# Designing a nanobody against a CopG family regulator

The target is a bacterial CopG family transcriptional regulator, possibly just one domain of it.

Target sequence: MENKKKNKKVTVRFPKRLKIEMQASLIKSGYGLRGKSRWLKDAISTFLLQPDFVDYVEQGIDINLAELSEIEAFYLDQETIQNVKNAFFSIRVKYPLFEGVQSAIIRAAVIYHIMLK

Starting nanobody, numbered sequentially along the chain: QVQLVESGGGSVQAGGSLRLSCAASGYTDTVFYMGWFRQAPGKEREGVAALSLLLGSSYYADSVKGRFTVSLDNAKNTVYLQMNSLKPEDTALYYCAASNSPPPRFRSSESYNYWGQGTQVTVSA

Predicted starting complex, target first:
């Protein structure tokens, strides 16, 4: 049963400025003890509907590892994880040497969601 | 409203260097991207370099890669374009641009909603 609901922990590294802006957006738009992972789920869902999402993800292809100083953990359902995996393969076709693609997708989704407000 | 003021243009011989500056002020929203565009006479405006302020990553057109470097001074909200090994084909009016919305591509001028007045760069053979 592919749709069995079991959240998995996903850890992503962020630049400090992106983490600060994400936290501000969480507070402004809805929050509480469980808001962070739901916020990210919504951000991913909205982002992956954009026909040009690969172009946004590619903006992180040459990120400086020294910029990735912050760590965040999220709990995502299987559908969301599968959607990120499908996007991963789309990006891998265009950029076969791109490292850290899953985290780059999540960072791009976070940026996109912050900018929509 | 974001206001952008470019400076640092001028004339230089081929092989020389120039540093352009773009000071951003007056913002009430977060600026997410800043970029440099150029337009030579009779040509379309083209993207040269861009900086993601949230990621800290830089993007370059192939024609300038390895020669140009974009950087940010956070304290002054100023983006720089260091132009080395200049060629006559780099001659153009250079524009600074900013976006407070997600652009799909750093080269697309339609993705940027604030623009400076332009500063002329002239490279003689």
């Amino acid at each position: 049963m592919e749709n069995k609901k079991k959240n998995k922990k996903v850890t992503v590294r962020f630049p400090k400025r992106l983490k600060i802006e994400m936290q501000a957006s969480l507070i402004k738009s809805g929050y509480g003890l469980r808001g962070k992972s739901r916020w990210l789920k919504d951000a991913i869902s909205t982002f992956l509907l954009q026909p040009d999402f690969v172009d946004y993800v590619e903006q992180g292809i040459d990120i400086n590892l020294a910029e990735l100083s912050e760590i965040e953990a999220f709990y995502l359902d299987q559908e969301t994880i599968q959607n990120v995996k499908n996007a991963f393969f789309s990006i891998r076709v265009k950029y076969p040497l791109f490292e850290g693609v899953q985290s780059a997708i999540i960072r791009a989704a976070v940026i996109y969601h912050i900018m929509l407000k | 409203q974001v206001q952008l003021v470019e400076s640092g243009g001028g004339s230089v011989q081929a092989g020389g260097s120039l540093r352009l500056s773009c000071a951003a002020s007056g913002y009430t929203d977060t600026v997410f991207y800043m970029g440099w565009f150029r337009q030579a006479p009779g040509k379309e405006r083209e993207g040269v370099a861009a900086l993601s302020l949230l990621l800290g990553s830089s993007y370059y057109a192939d024609s300038v890669k390895g020669r140009f470097t974009v950087s940010l001074d956070n304290a002054k909200n100023t983006v720089y374009l260091q132009m080395n090994s200049l060629k006559p084909e780099d001659t153009a009016l250079y524009y600074c641009a900013a976006s407070n919305s997600p652009p799909p591509r750093f080269r697309s001028s339609e993705s940027y909603n604030y623009w400076g007045q332009g500063t002329q760069v002239t490279v003689s053979a």

Every structure and outcome here reflects a computer model's view of the interface, and none comes from the lab.

## Around the binder's position 54

Do F32L in CDR1 and L54F in CDR2 strengthen the nanobody's binding? No, predicted binding gets much weaker. The binder's L54 nestles among the target's R17, L18, E21 and I111, whereas phenylalanine keeps only E21 and shifts toward I114 and M115. Leucine at 32 holds the target's M115 but loses I114. The starting design remains the parent sequence, the best so far and the base for the next round.

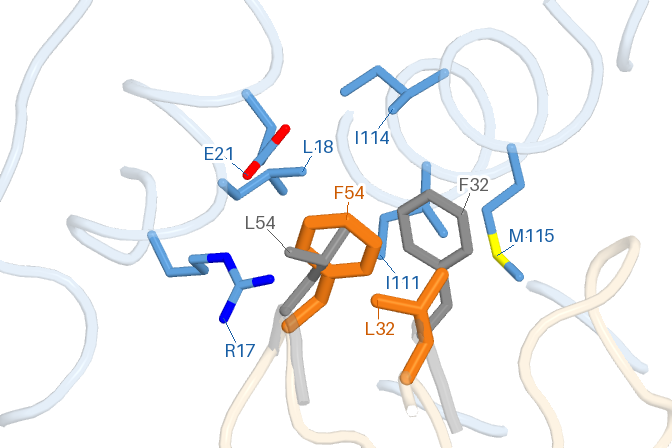
L54F and F32L near the target's R17, L18, E21, I111, I114 and M115, with old side chains gray, new ones orange and target residues blue. In every panel, a dashed line is a polar contact in that particular model; some don't hold up in repeat predictions, and the text doesn't count them.

Might L54W with G56Y, both in CDR2, be expected to bind more poorly? Yes, far poorer binding is expected, and the model cannot place the binder reliably. Tryptophan may overfill leucine's site, or tyrosine may not fit where glycine just grazes the target's E67.

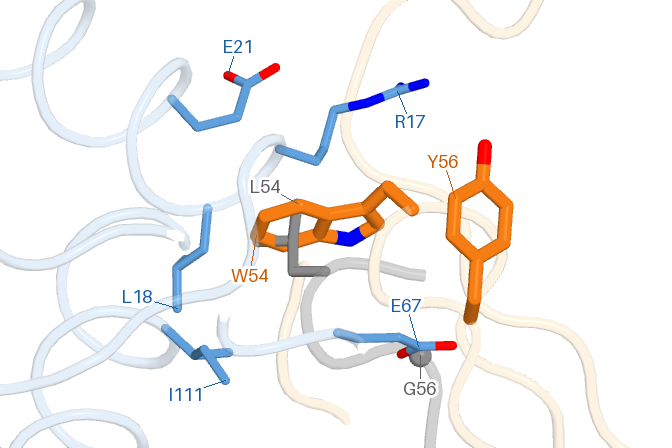
L54W and G56Y with the target's R17, L18, E21, E67 and I111.

## The loops facing the target's Y56 and Q59

Would P102F and R105N in CDR3 be a gain or a loss for binding? A predicted gain. Proline at 102 touches the target's Y56, Y112 and M115. Phenylalanine gives up M115 and a backbone hydrogen bond to Y56, but keeps both tyrosines and reaches Q59, A108 and I111. Meanwhile, R105N removes a salt bridge to the target's D55. Filling a largely hydrophobic patch plausibly outweighs those losses, though neither substitution is tested alone. This becomes the parent sequence.

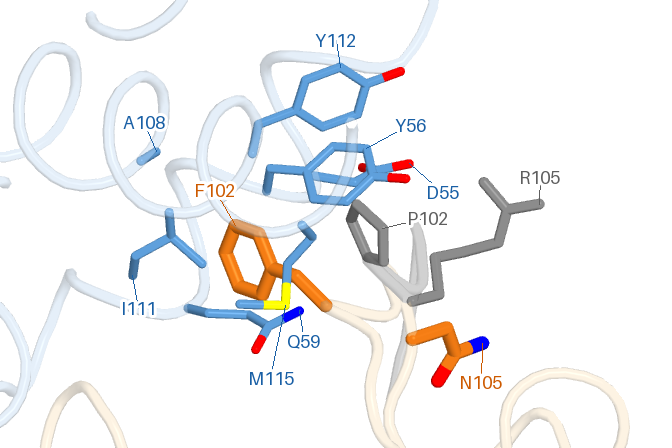
P102F and R105N among the target's D55, Y56, Q59, A108, I111, Y112 and M115.

Do F32Q and Y33F in CDR1 tighten binding? No, modelled binding weakens sharply, and no dependable pose emerges. Glutamine replaces a ring lying against the target's R17, E21 and M115, while Y33F deletes the hydroxyl that can hydrogen-bond to the target's Q59. Either loss could matter.

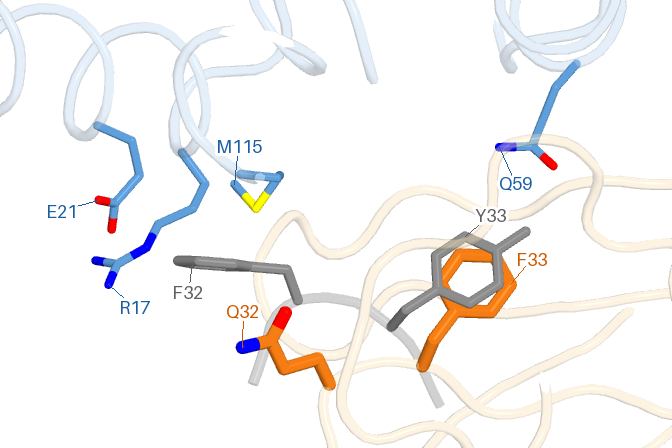
F32Q and Y33F beside the target's R17, E21, Q59 and M115.

Might S57L with Y59T in CDR2 bind less well? No, predicted binding is similar, and the parent sequence stays. Threonine abandons the binder Y59's packing and hydrogen bond with the target's Q59. However, leucine reaches the target's D62, where serine only brushed Q59 and I63, and the binder's F106 moves onto Q59. These changes may offset each other.

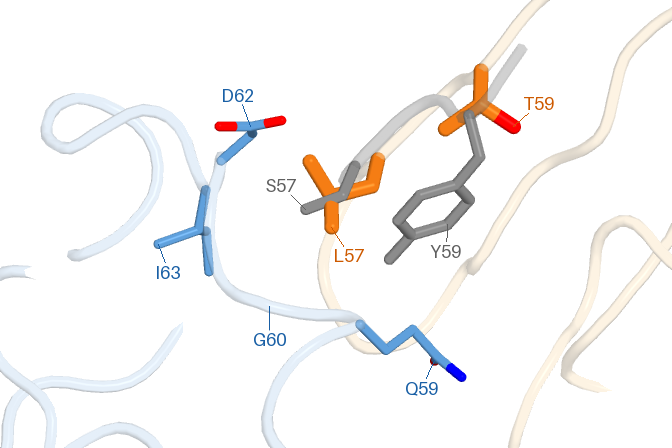
S57L and Y59T near the target's Q59, G60, D62 and I63.

Would F102L and P104A in CDR3 help or hurt? The prediction is a loss. Leucine still meets the target's Y56, I111 and Y112 and adds M115, but no longer reaches Q59 or A108. Alanine touches Y56 as proline does, which points tentatively to the missing ring at 102.

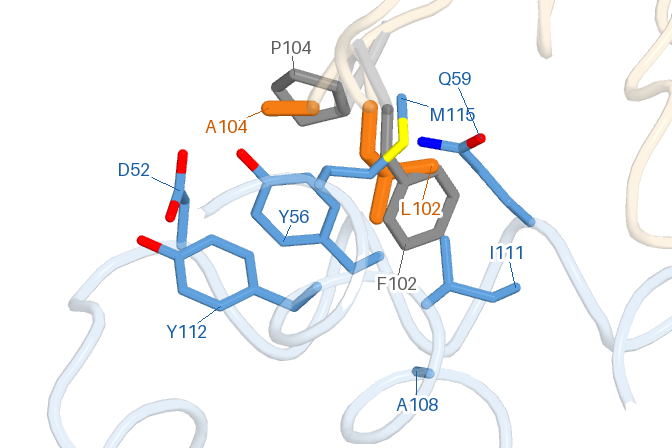
F102L and P104A with the target's Y56, Q59, A108, I111, Y112 and M115.

Do L55D in CDR2 and F102I in CDR3 strengthen binding? No, computed binding is far weaker. Aspartate trades leucine's contacts with the target's Q59 and I111 for P15, and puts a charge against the nonpolar I63. Isoleucine at 102 merely skims M115, and the binder's Y59 also lets go of the target.

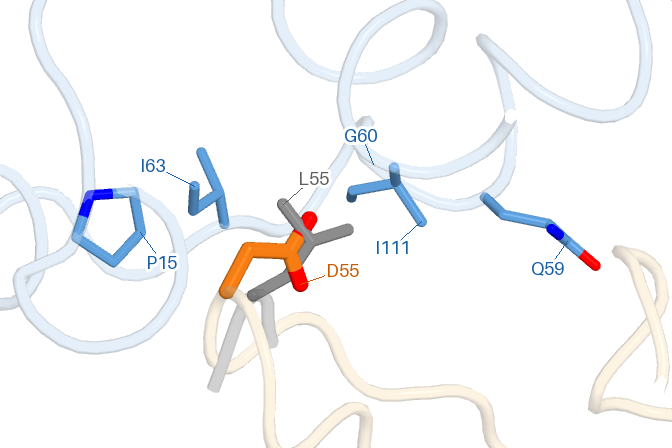
L55D beside the target's P15, Q59, G60, I63 and I111.

Might F102M with P104Y be expected to bind more poorly? Yes, much more poorly. Tyrosine at 104 adds the target's D52, but methionine at 102 loses Y56, A108 and Y112 while picking up M115. A flexible chain seems a poor stand-in for a flat ring against the target's tyrosines.

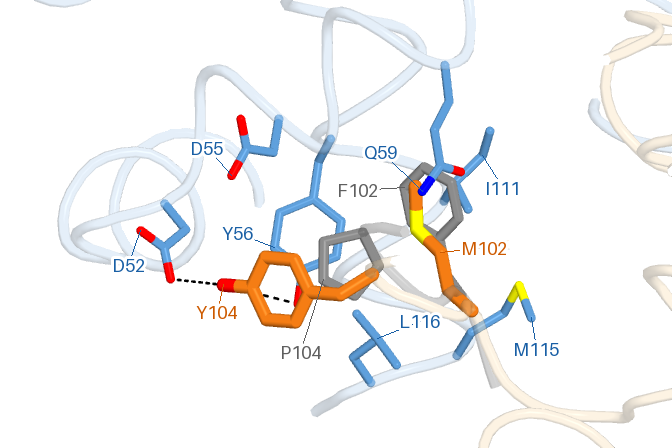
F102M and P104Y near the target's D52, D55, Y56, Q59, I111 and M115.

## CDR1 and CDR2 along the target's helices

Would Y33S and L54R be a gain or a loss? A large predicted loss, with no trustworthy pose. Serine is probably too short to reach the target's Q59 as tyrosine does. Arginine could in principle pair with the target's E21, but it also brings charge toward L18, I111 and the positive R17.

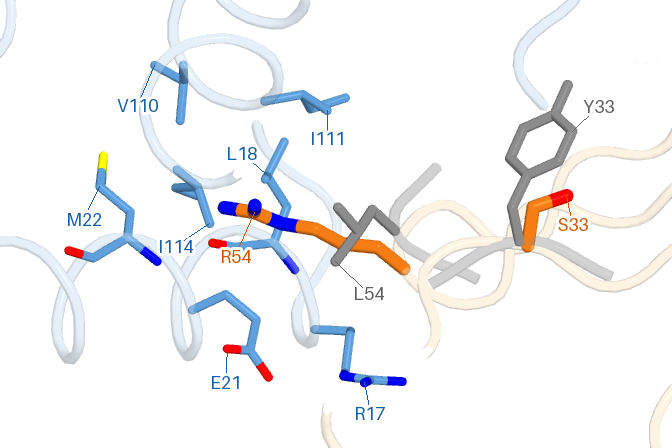
L54R and Y33S, laid onto the earlier design's pose, with the target's R17, L18, E21, I111 and I114.

Do V31A in CDR1 and S57W in CDR2 improve binding? No, it is predicted to fall steeply, and the binder's placement becomes uncertain. Both original residues make only glancing contact, valine with the target's R17 and serine with Q59 and I63. Tryptophan may be too bulky here, but the contacts cannot settle the cause.

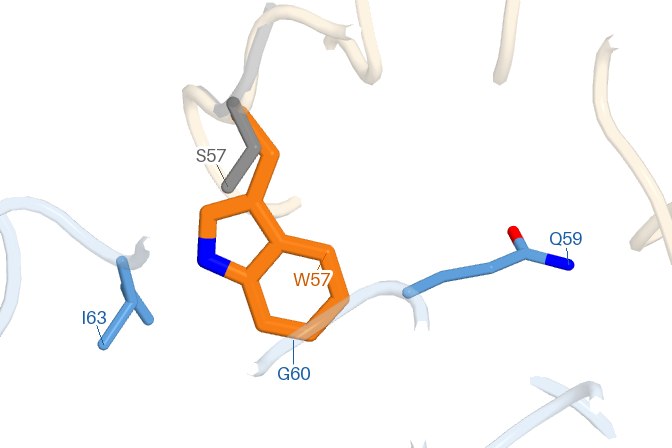
S57W next to the target's Q59, G60 and I63.

Might L54Q, together with S101L in CDR3, bind more poorly? Yes, far poorer binding is expected. Glutamine keeps only the target's I111, and the binder's F32 slips off R17 and E21. Leucine at 101 hardly meets the target's M115, just like serine. A new salt bridge from the binder's R107 to the target's E58 does not compensate. Every replacement of L54 so far accompanies a large drop, suggesting that both its shape and its nonpolar character matter.

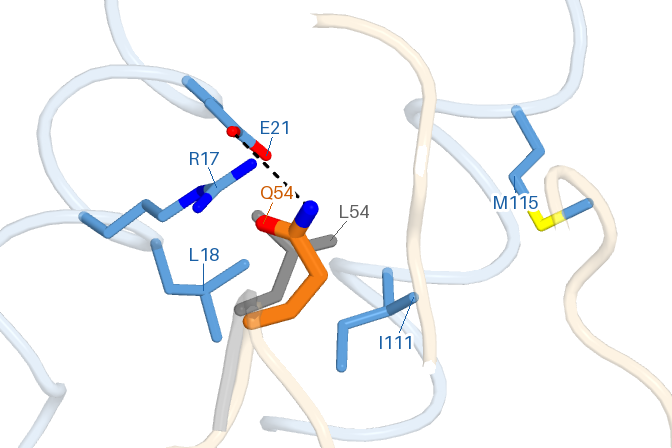
L54Q among the target's R17, L18, E21, I111 and M115.

Would S57H and Y59F be a gain or a loss? A loss, the model predicts. Histidine settles against the target's I63. Phenylalanine still rests on the target's Q59 but cannot hydrogen-bond to its backbone, and the binder's F102 loses Q59 too. The Y59T variant lacks that bond with no net penalty, so the missing hydroxyl is an incomplete explanation.

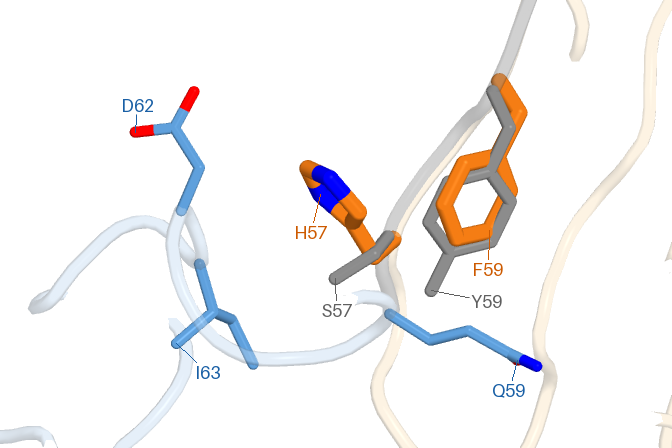
S57H and Y59F beside the target's Q59, D62 and I63.

## CDR3 and the edges of the interface

Do D29N in CDR1 and F102L strengthen binding? No, predicted binding gets weaker. Asparagine, like aspartate, only grazes the target's R17. Leucine at 102 touches Y56, Y112 and M115 but misses Q59, A108 and I111, again covering less of the patch than phenylalanine.

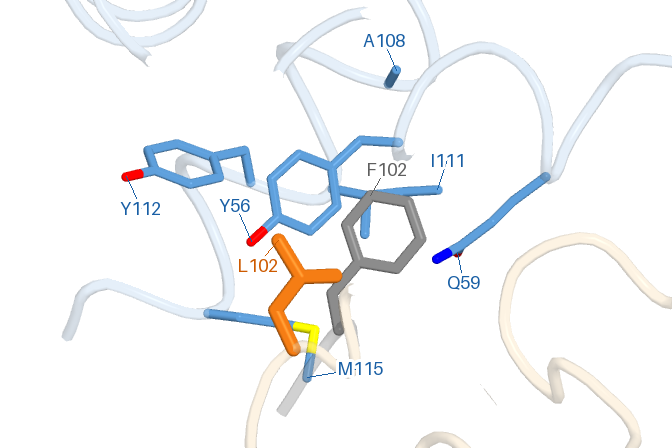
F102L with the target's Y56, Q59, A108, I111, Y112 and M115.

Might N100Y with P104E in CDR3 bind less well? Yes, much poorer binding is expected, and the model finds no convincing pose. Glutamate would sit near the target's acidic D52 and D55, inviting repulsion. Tyrosine also adds bulk where asparagine scarcely reaches the target's M115.

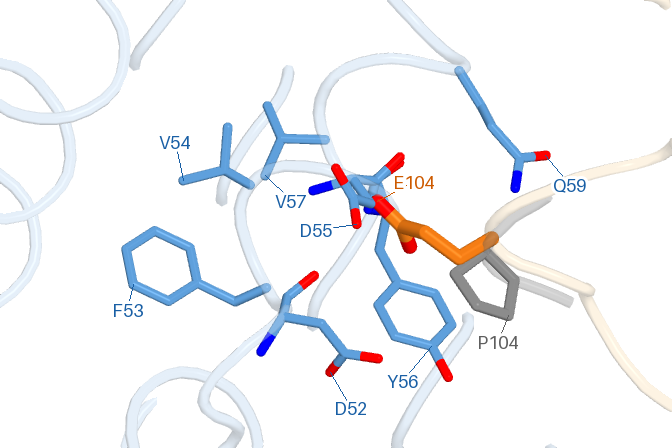
P104E, laid onto the earlier design's pose, near the target's D52, D55, Y56 and Q59.

Would Y33Q and P104V be a gain or a loss? A large predicted loss. Glutamine at 33 loses tyrosine's hydrogen bond and only brushes the target's Q59, which the binder's L55 also leaves. Valine at 104 keeps the target's Y56 and adds D55, so the contacts cast more suspicion on Y33Q.

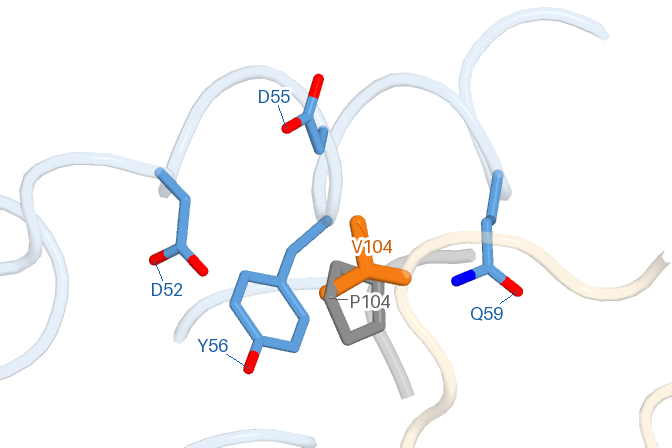
P104V beside the target's D52, D55, Y56 and Q59.

Do G56D in CDR2 and F102L strengthen binding? No, modelled binding gets weaker. Aspartate presses a negative charge against the target's E67, and leucine loses Q59, A108 and Y112. F102L fares similarly with three different partners, which implicates it and leaves the cost of the charge unclear.

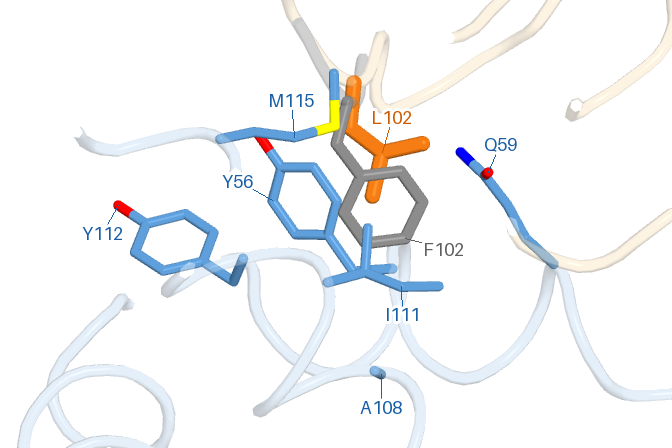
F102L among the target's Y56, Q59, A108, I111, Y112 and M115.

Might P104V with F106L in CDR3 be expected to bind more poorly? No, it should bind better. Valine extends proline's contact with the target's Y56 to D52 and D55 without adding charge. Leucine rests on the target's Q59, where phenylalanine has no lasting contact. The binder's Y33 and L54 also gain the target's M115, and F102 forms a backbone hydrogen bond to Y56. The credit is shared, but valine's presence here strengthens the case against Y33Q. Both substitutions join the parent sequence.

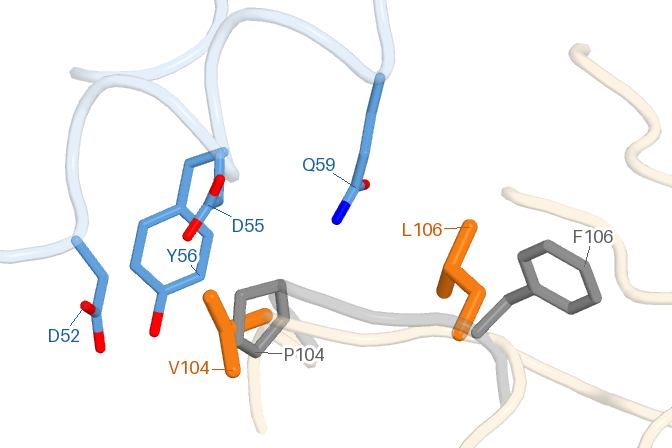
P104V and F106L with the target's D52, D55, Y56 and Q59.

## What the target wants

The best design carries P102F, R105N, P104V and F106L. It has a confidently modelled interface and is predicted to bind far better than the start.

Final sequence: QVQLVESGGGSVQAGGSLRLSCAASGYTDTVFYMGWFRQAPGKEREGVAALSLLLGSSYYADSVKGRFTVSLDNAKNTVYLQMNSLKPEDTALYYCAASNSFPVNLRSSESYNYWGQGTQVTVSA

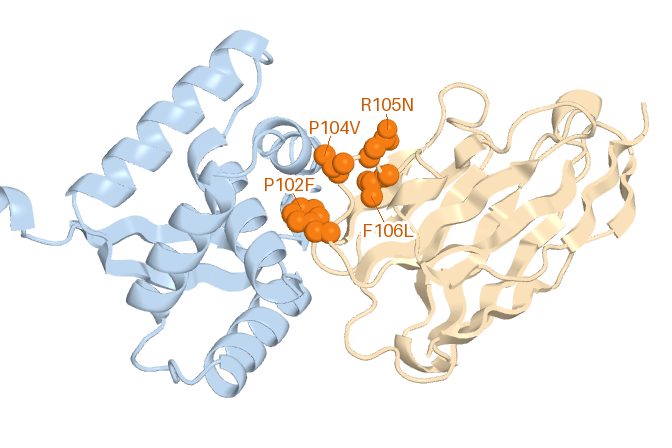
The whole final complex, with the target pale blue, the binder pale orange and side chains that differ from the start as orange spheres.

The predictions favor close nonpolar packing around the target's Y56, I111, Y112 and M115. The binder's position 102 does best with phenylalanine, which reaches A108 where leucine, isoleucine and methionine do not. They favor leucine at 54 against the target's R17, L18 and E21, leucine at 55 against I63 and I111, and the aromatic F32 and Y33 against M115.

Toward the edge, they favor the binder's modest, uncharged V104 and L106 together, with Y59 and P103 hydrogen-bonding to the target's Q59. The binder's Y59 appears replaceable alongside S57L, and the R105 salt bridge can go alongside P102F.

They disfavor large rings or polar residues at the binder's 54, tryptophan at 57, and acidic side chains at 55, 56 or 104. Since substitutions always come in pairs, these preferences are inferences, best supported where a pattern repeats, as at 33, 54 and 102.